# Shaping a minibinder against an actinomycete carrier domain

Our target is a carrier domain-containing protein from Actinomycetes, and our binder is a small protein with three helices.

Target sequence: MTHPDPAPRPELVALVRQAWAEVLDTDEDAVPLETGFFEAGGNSMLLVLLGDVLGDTAGTPLDPVELFQHSTVRAQAGLLAEVEQGAQPHA

Starting binder: SSSGSWKERLALLRKNKKAQVRFARRTIADLKKSKGDPEIVERFISHLRDQIRKILAEAGEEEEEEEEEQ

Modelled complex:
């Protein structure tokens, strides 16, 4: 599995972690950084809602297909970093 | 401060199995129109179908209990 290379900014990681905490109804401190969303207790319905939360909170629309493919907090923070740089998702 | 709409939606979905099924079916319909990687899209749809199946099985169990086996 290949990730964007450098660690995302701490602000982006924190934004994703906060969104997970809301969706999973848990404390932010309990949200793992490298565990997949489904393994952490999420499901596909909650994953779509996670995309809504991230789009609203970070001001950056995310494709839920990308969140499904890149399912950890760190990977999703990487997706946010790519969108900030003007990268666009392609089919 | 909170954006209220997704919080209310999340709370409703956690307690309303019919709403969960409707949401998942809507998501499947949207994914079928997605331009994402077809392999990833199909895996996502499969996960949603499995989730619907589980929700409906639980709903069937609740209906059986409400009818009270006599």
């Amino acid at each position: 599995m290949t990730h964007p290379d450098p660690a995302p900014r701490p602000e982006l990681v924190a934004l994703v972690r906060q969104a997970w905490a809301e969706v999973l109804d848990t404390d932010e401190d309990a949200v793992p950084l490298e565990t997949g969303f489904f393994e952490a207790g999420g499901n596909s319905m909650l994953l779509v809602l996670l995309g809504d939360v991230l789009g609203d909170t970070a001001g950056t629309p995310l494709d839920p297909v990308e969140l499904f493919q890149h399912s950890t907090v760190r990977a999703q923070a990487g997706l946010l970093a790519e969108v900030e740089q003007g990268a666009q998702p392609h089919a | 401060s909170s954006s209220g709409s997704w919080k209310e939606r999340l709370a409703l979905l956690r307690k309303n199995k019919k709403a969960q099924v409707r949401f998942a079916r809507r998501t499947i319909a949207d994914l079928k129109k997605s331009k994402g990687d077809p392999e990833i899209v199909e895996r996502f749809i499969s996960h949603l179908r499995d989730q619907i199946r589980k929700i409906l099985a639980e709903a069937g169990e609740e209906e059986e209990e409400e009818e009270e086996e006599q």

The site is mostly helical. The target offers a hydrophobic stretch at M45, V48 and L49, beside polar N43 and S44, and another patch at P64, V65 and F68. Acidic residues, including D25, D52, D63 and E66, lie around them. The binder's first two helices cover the first stretch, while its third reaches from the target's S44 to F68.

Every structure and outcome we will discuss is computed, and none has been tested experimentally.

## 1. R9L, L10V and R14Q

We begin with R9L, L10V and R14Q in helix 1, and the design is predicted to bind worse than the start. V10 reaches more of the target's hydrophobic surface, but the arginines' salt bridges to the target's D52 and D25 disappear, as does a hydrogen bond to its V23 backbone. Those polar losses may outweigh the gain.

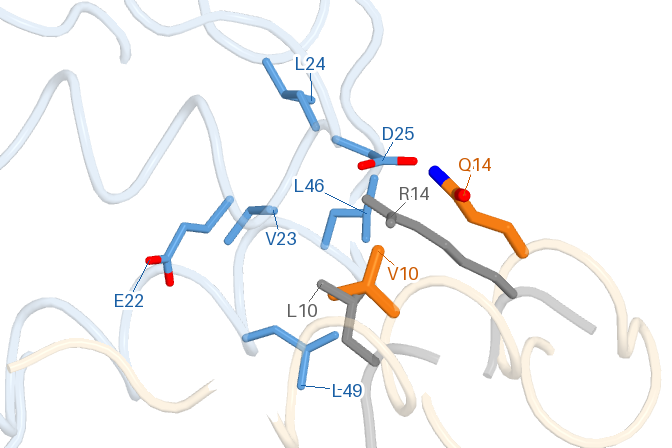
L10V and R14Q near the target's V23, D25, L46 and L49, with old side chains gray, new ones orange and target residues blue. Throughout, dashed lines are the polar contacts of just the one model drawn; some don't hold up in repeat predictions, and the text doesn't count them.

## 2. L13N and G36R

Together, L13N and G36R are expected to reduce affinity. In the binder's loop, R36 forms salt bridges with the target's D63 and E66, which glycine cannot do. But polar N13 lets go of the target's L49, as do the binder's R9 and L10. The cost probably lies in helix 1.

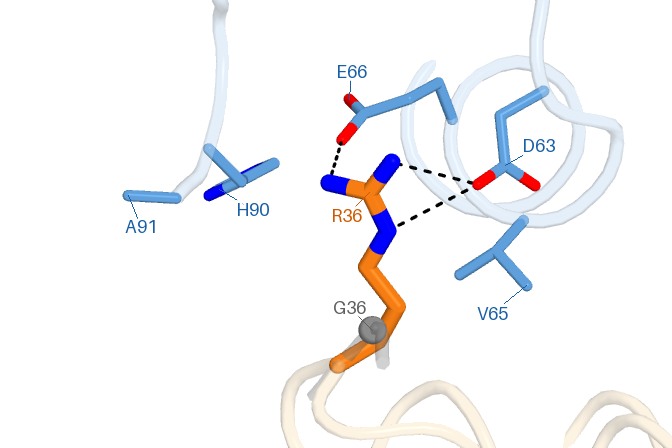
G36R with the target's D63, V65 and E66.

## 3. D30R, G36R and F44L

With D30R, G36R and F44L, predicted binding stays about the same. R36 again pairs with the target's acids, while R30 hardly reaches the surface. Leucine at 44 keeps the target's P64, V65 and F68 but gives up its S44, L47 and V48. Gains and losses may cancel, and the start remains the running best.

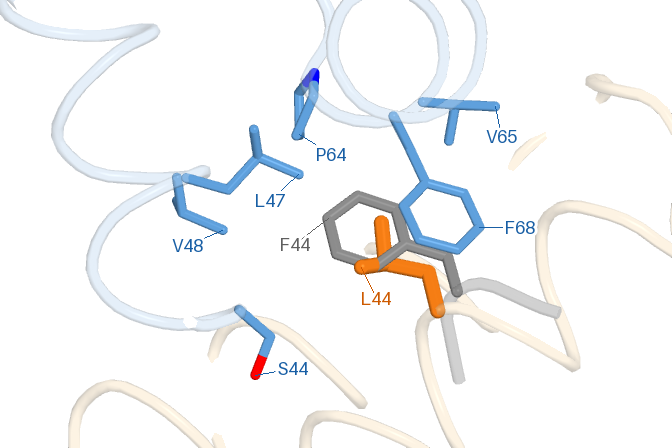
F44L among the target's S44, L47, V48, P64, V65 and F68.

## 4. I40A and H47S

The pair I40A and H47S is predicted to bind far worse. Both original helix 3 residues lean on the target's F68, and I40 also meets its V65 and Q69. Shortening both plausibly uncovers that patch, but the variant cannot be placed reliably, so its contacts are unknown.

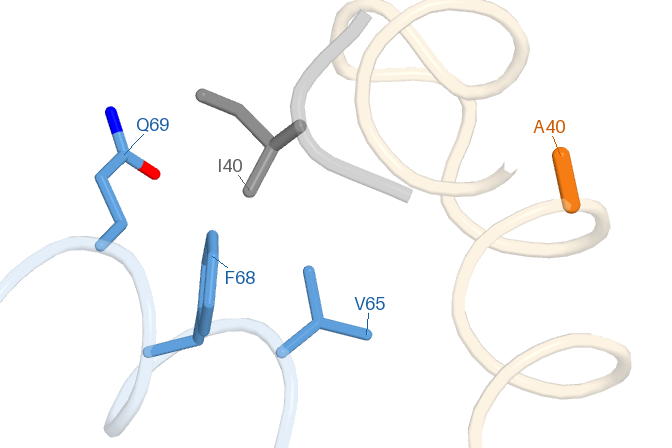
I40A, overlaid on the earlier design's pose, with the target's V65, F68 and Q69.

## 5. A24M and Q51D

A24M with Q51D is expected to enhance affinity, and this becomes the running best. In helix 2, methionine reaches the target's M45, which alanine did not. In helix 3, D51 gives up glutamine's bonds to the target's N43 and M45 but hydrogen-bonds to both the backbone and side chain of its S44. Either change could be responsible.

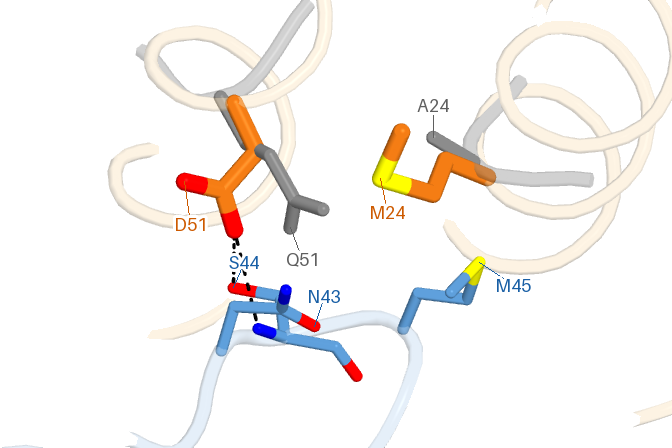
Q51D and A24M beside the target's N43, S44 and M45.

## 6. F23Y, D30R, G36R and I55V

Adding F23Y, D30R, G36R and I55V gives a design predicted to bind better, so all four carry forward. Y23 covers the target's M45, V48 and L49 just as phenylalanine did. R30 only grazes the target, and V55 stays clear. The salt bridges from R36 to the target's D63 and E66 are the most visible gain, though we cannot credit them alone.

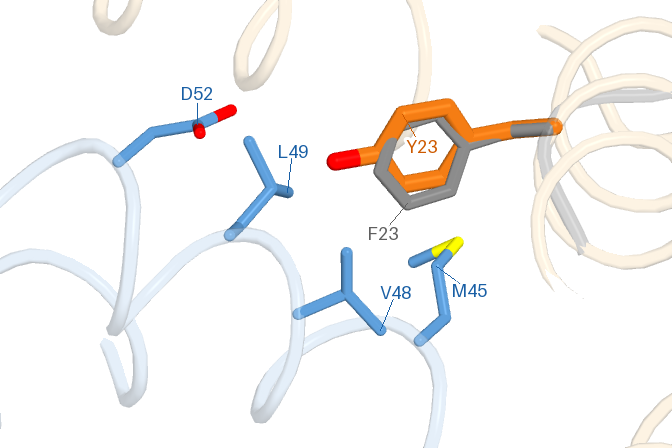
F23Y with the target's M45, V48, L49 and D52.

## 7. R9K, M24L, R36K and L48Q

Next come R9K, M24L, R36K and L48Q, which are expected to reduce affinity. K9 and L24 keep their predecessors' contacts, and Q48 adds a hydrogen bond to the target's S44. However, K36 bridges only to the target's E66, and the binder's T27 and F44 leave its V48. Arginine's broader charged group may span the neighbouring acids more easily.

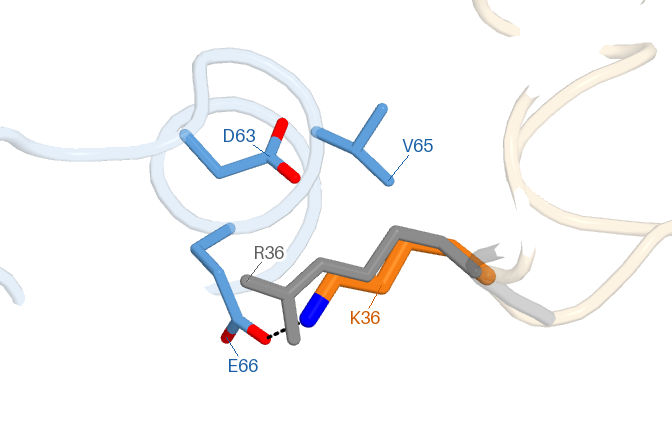
R36K with the target's D63, V65 and E66.

## 8. W6V, R30W and F44Y

A design carrying W6V, R30W and F44Y is predicted to bind far worse. In helix 1, valine retains the target's V53 but loses tryptophan's reach to E22 and D56. W30 finds the target's P64, while Y44 trades its V48 for S44. Losing the broad tryptophan ring may hurt, as may bringing a hydroxyl into a largely nonpolar patch.

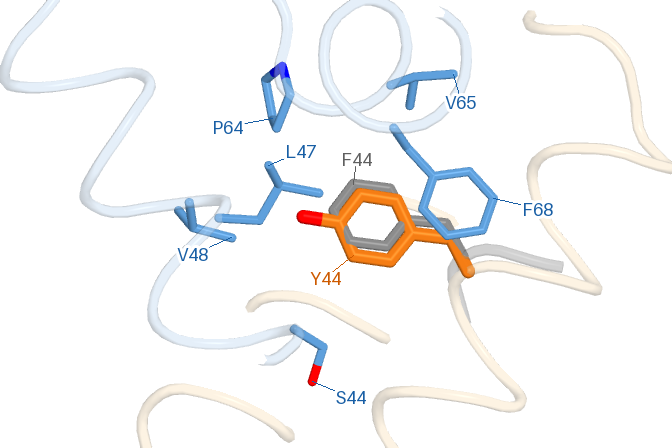
F44Y among the target's S44, L47, V48, P64, V65 and F68.

## 9. L13M, Y23F, L31E and F44V

For L13M, Y23F, L31E and F44V, we expect a large reduction in affinity. F23 preserves the ring's contacts, but M13 loses the target's L49, and short V44 loses its L47, V48 and P64. E31 also puts a negative charge near the target's D63. Thinner packing and repulsion probably add up.

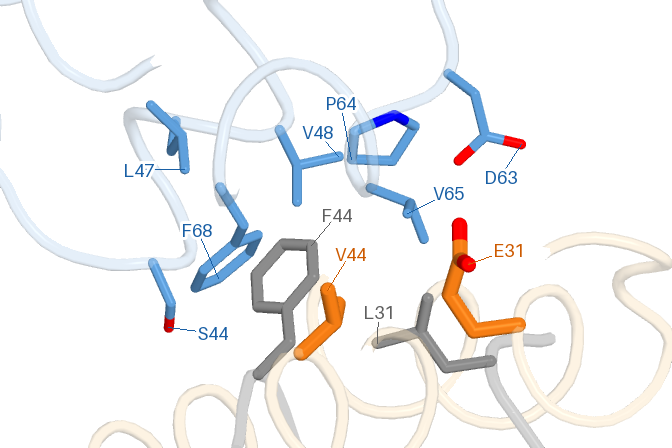
F44V and L31E near the target's L47, V48, D63, P64, V65 and F68.

## 10. K7R, R9T and F44L

K7R, R9T and F44L yield a design predicted to bind better, our new running best. R7 makes no lasting contact. T9 stays against the target's L49 without the salt bridge to D52, so that bridge appears dispensable. L44 again settles on the target's P64, V65 and F68, and the binder's H47 gains a backbone hydrogen bond to the target's S44. Helix 3 may sit more comfortably, but the contacts explain little of the gain.

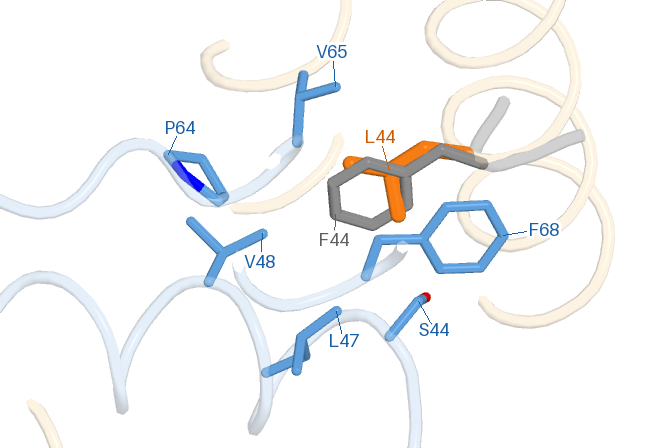
F44L with the target's S44, L47, V48, P64, V65 and F68.

## 11. T27S, I40A and S46G

T27S, I40A and S46G leave predicted affinity essentially unchanged, and we do not keep them. S27 still meets the target's V48, and position 46 makes no steady contact. A40 loses the target's V65 and F68, while the binder's L48 gains V48. Alanine at 40 is therefore tolerated here, with H47 still present, unlike in design 4.

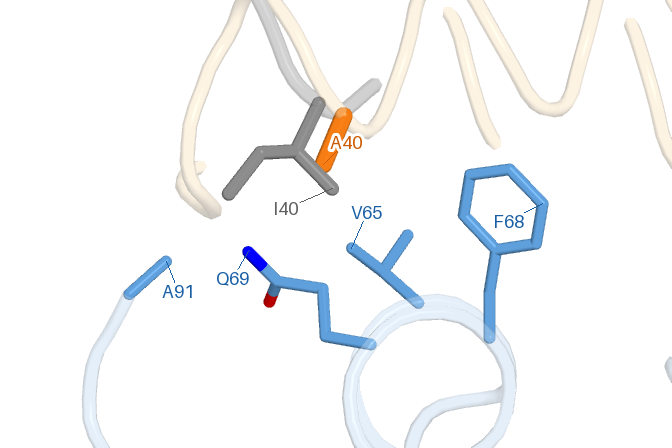
I40A with the target's V65, F68 and Q69.

## 12. R14Q, Q20M, Y23F and H47A

Combining R14Q, Q20M, Y23F and H47A is expected to reduce affinity. M20 keeps glutamine's contact with the target's M45, but Q14 leaves its E22 and D25, and A47 no longer reaches its F68. In the running best, Y23 hydrogen-bonds to the backbone of the target's L49, which phenylalanine's ring cannot do. Any of these losses could matter.

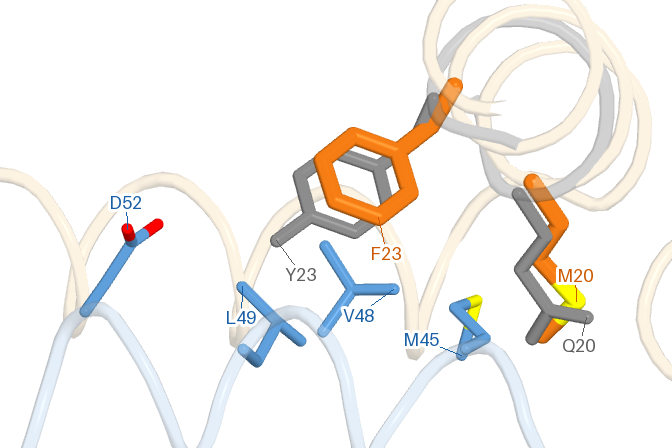
Y23F and Q20M with the target's M45, V48, L49 and D52.

## 13. M24V and L48T

With M24V and L48T, the binder is predicted to bind far worse. V24 still touches the target's M45 and T48 its S44, although the binder's H47 loses its backbone hydrogen bond. That hardly explains so large a drop. Both replacements are shorter and beta-branched, so they may fill space poorly and suit their helices less.

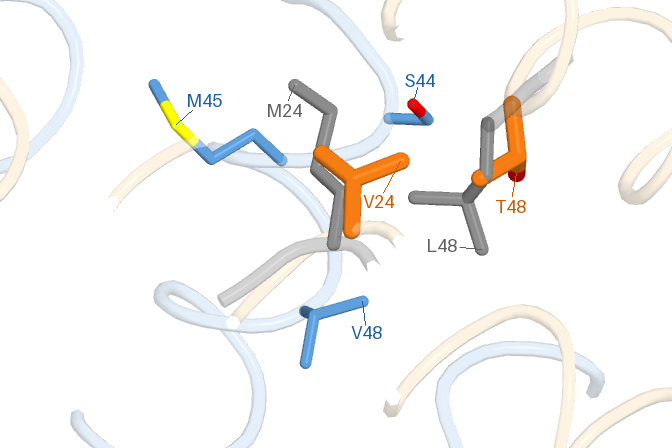
L48T and M24V beside the target's S44, M45 and V48.

## 14. L44Y and L48N

L44Y plus L48N is expected to reduce affinity. Tyrosine extends to the target's S44 and L47, and N48 stays beside that serine, but the binder's I40 slips off the target's V65. Wider reach brings no net benefit, perhaps because both changes add polar groups where leucine fitted.

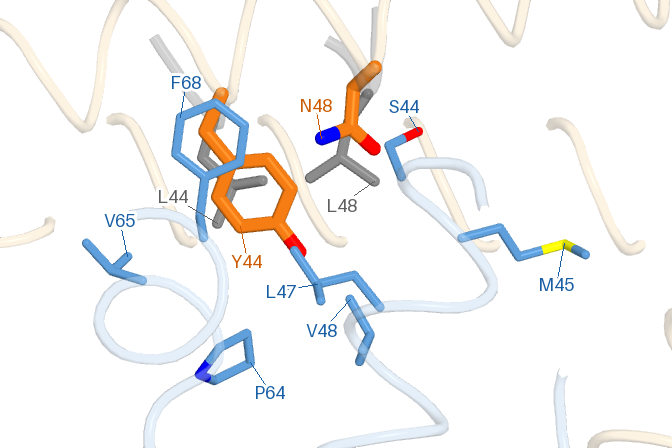
L44Y and L48N near the target's S44, L47, V48, P64, V65 and F68.

## 15. S34L, I40L and L44W

Predicted binding is far worse with S34L, I40L and L44W. L34, in the loop, only brushes the target. W44 gains the target's L47 and V48, yet the binder's positions 40, 41 and 44 all lose its V65, and R36 sits less closely against its acids. The bulky ring may be prying this end away.

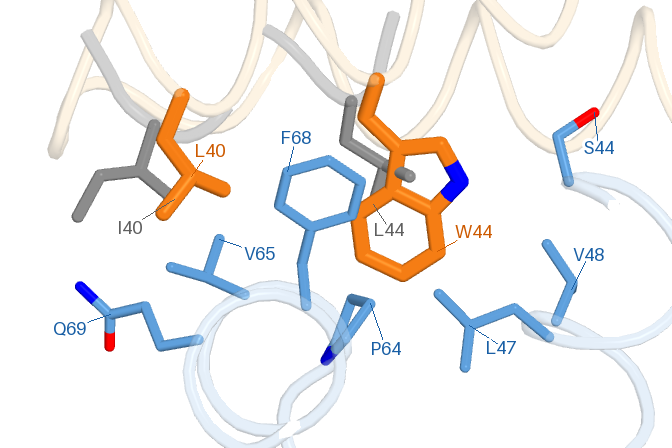
L44W and I40L with the target's L47, V48, P64, V65, F68 and Q69.

## 16. L31F and L44T

The changes L31F and L44T give a design predicted to bind worse. F31 picks up the target's P64, but T44 retains only its F68. Nearby, the binder's I40 loses F68 and V41 loses V65. Threonine seems too small and polar for this patch.

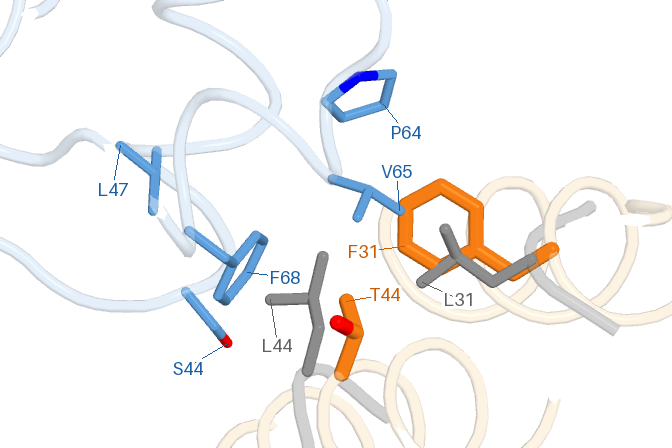
L44T and L31F near the target's P64, V65 and F68.

## 17. R14H and L44V

R14H with L44V is expected to reduce affinity. Histidine loses arginine's hydrogen bond to the target's E22 backbone and its contact with D25. V44, like threonine, holds only the target's F68, and the binder's V41 again leaves V65. Both side chains may simply be too short.

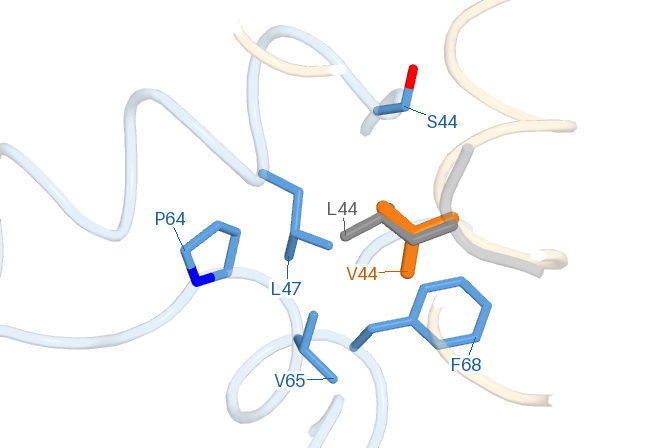
L44V with the target's S44, L47, P64, V65 and F68.

## What this target wants

The best overall is design 10, predicted to bind far better than the start, with a confidently modelled interface. It carries K7R, R9T, F23Y, A24M, D30R, G36R, F44L, Q51D and I55V.

Final binder: SSSGSWRETLALLRKNKKAQVRYMRRTIARLKKSKRDPEIVERLISHLRDDIRKVLAEAGEEEEEEEEEQ

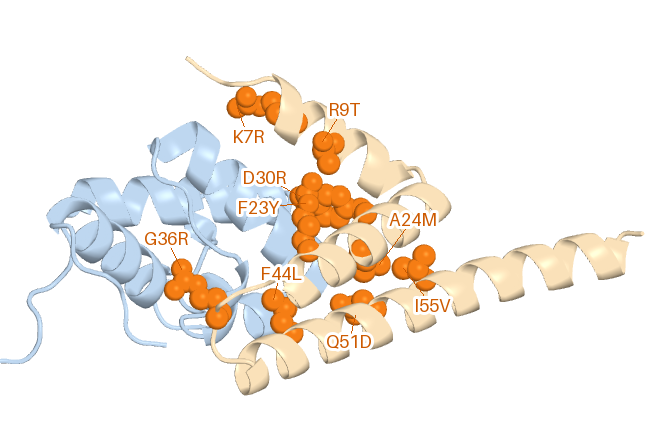
The final complex, with the target pale blue, the binder pale orange and side chains that differ from the start as orange spheres.

Because changes always come in groups, single-position preferences remain inferences. The predictions favor covering the target's M45, V48 and L49 with the binder's L10, L13, Y23 and M24, flanked by a large W6 and a long R14. Over the target's P64, V65 and F68, they favor a medium-to-large nonpolar residue at binder position 44, leucine or possibly phenylalanine, supported by H47. At the target's S44, they favor the binder's L48 beside hydrogen-bonding D51, and at the target's D63 and E66, arginine at position 36.

Binder positions 9, 27 and 40 appear more forgiving. The predictions argue against valine, threonine, tyrosine or tryptophan at 44, polar residues at 48, valine at 24, shrinking 40 and 47 together, and placing an acid near the target's D63.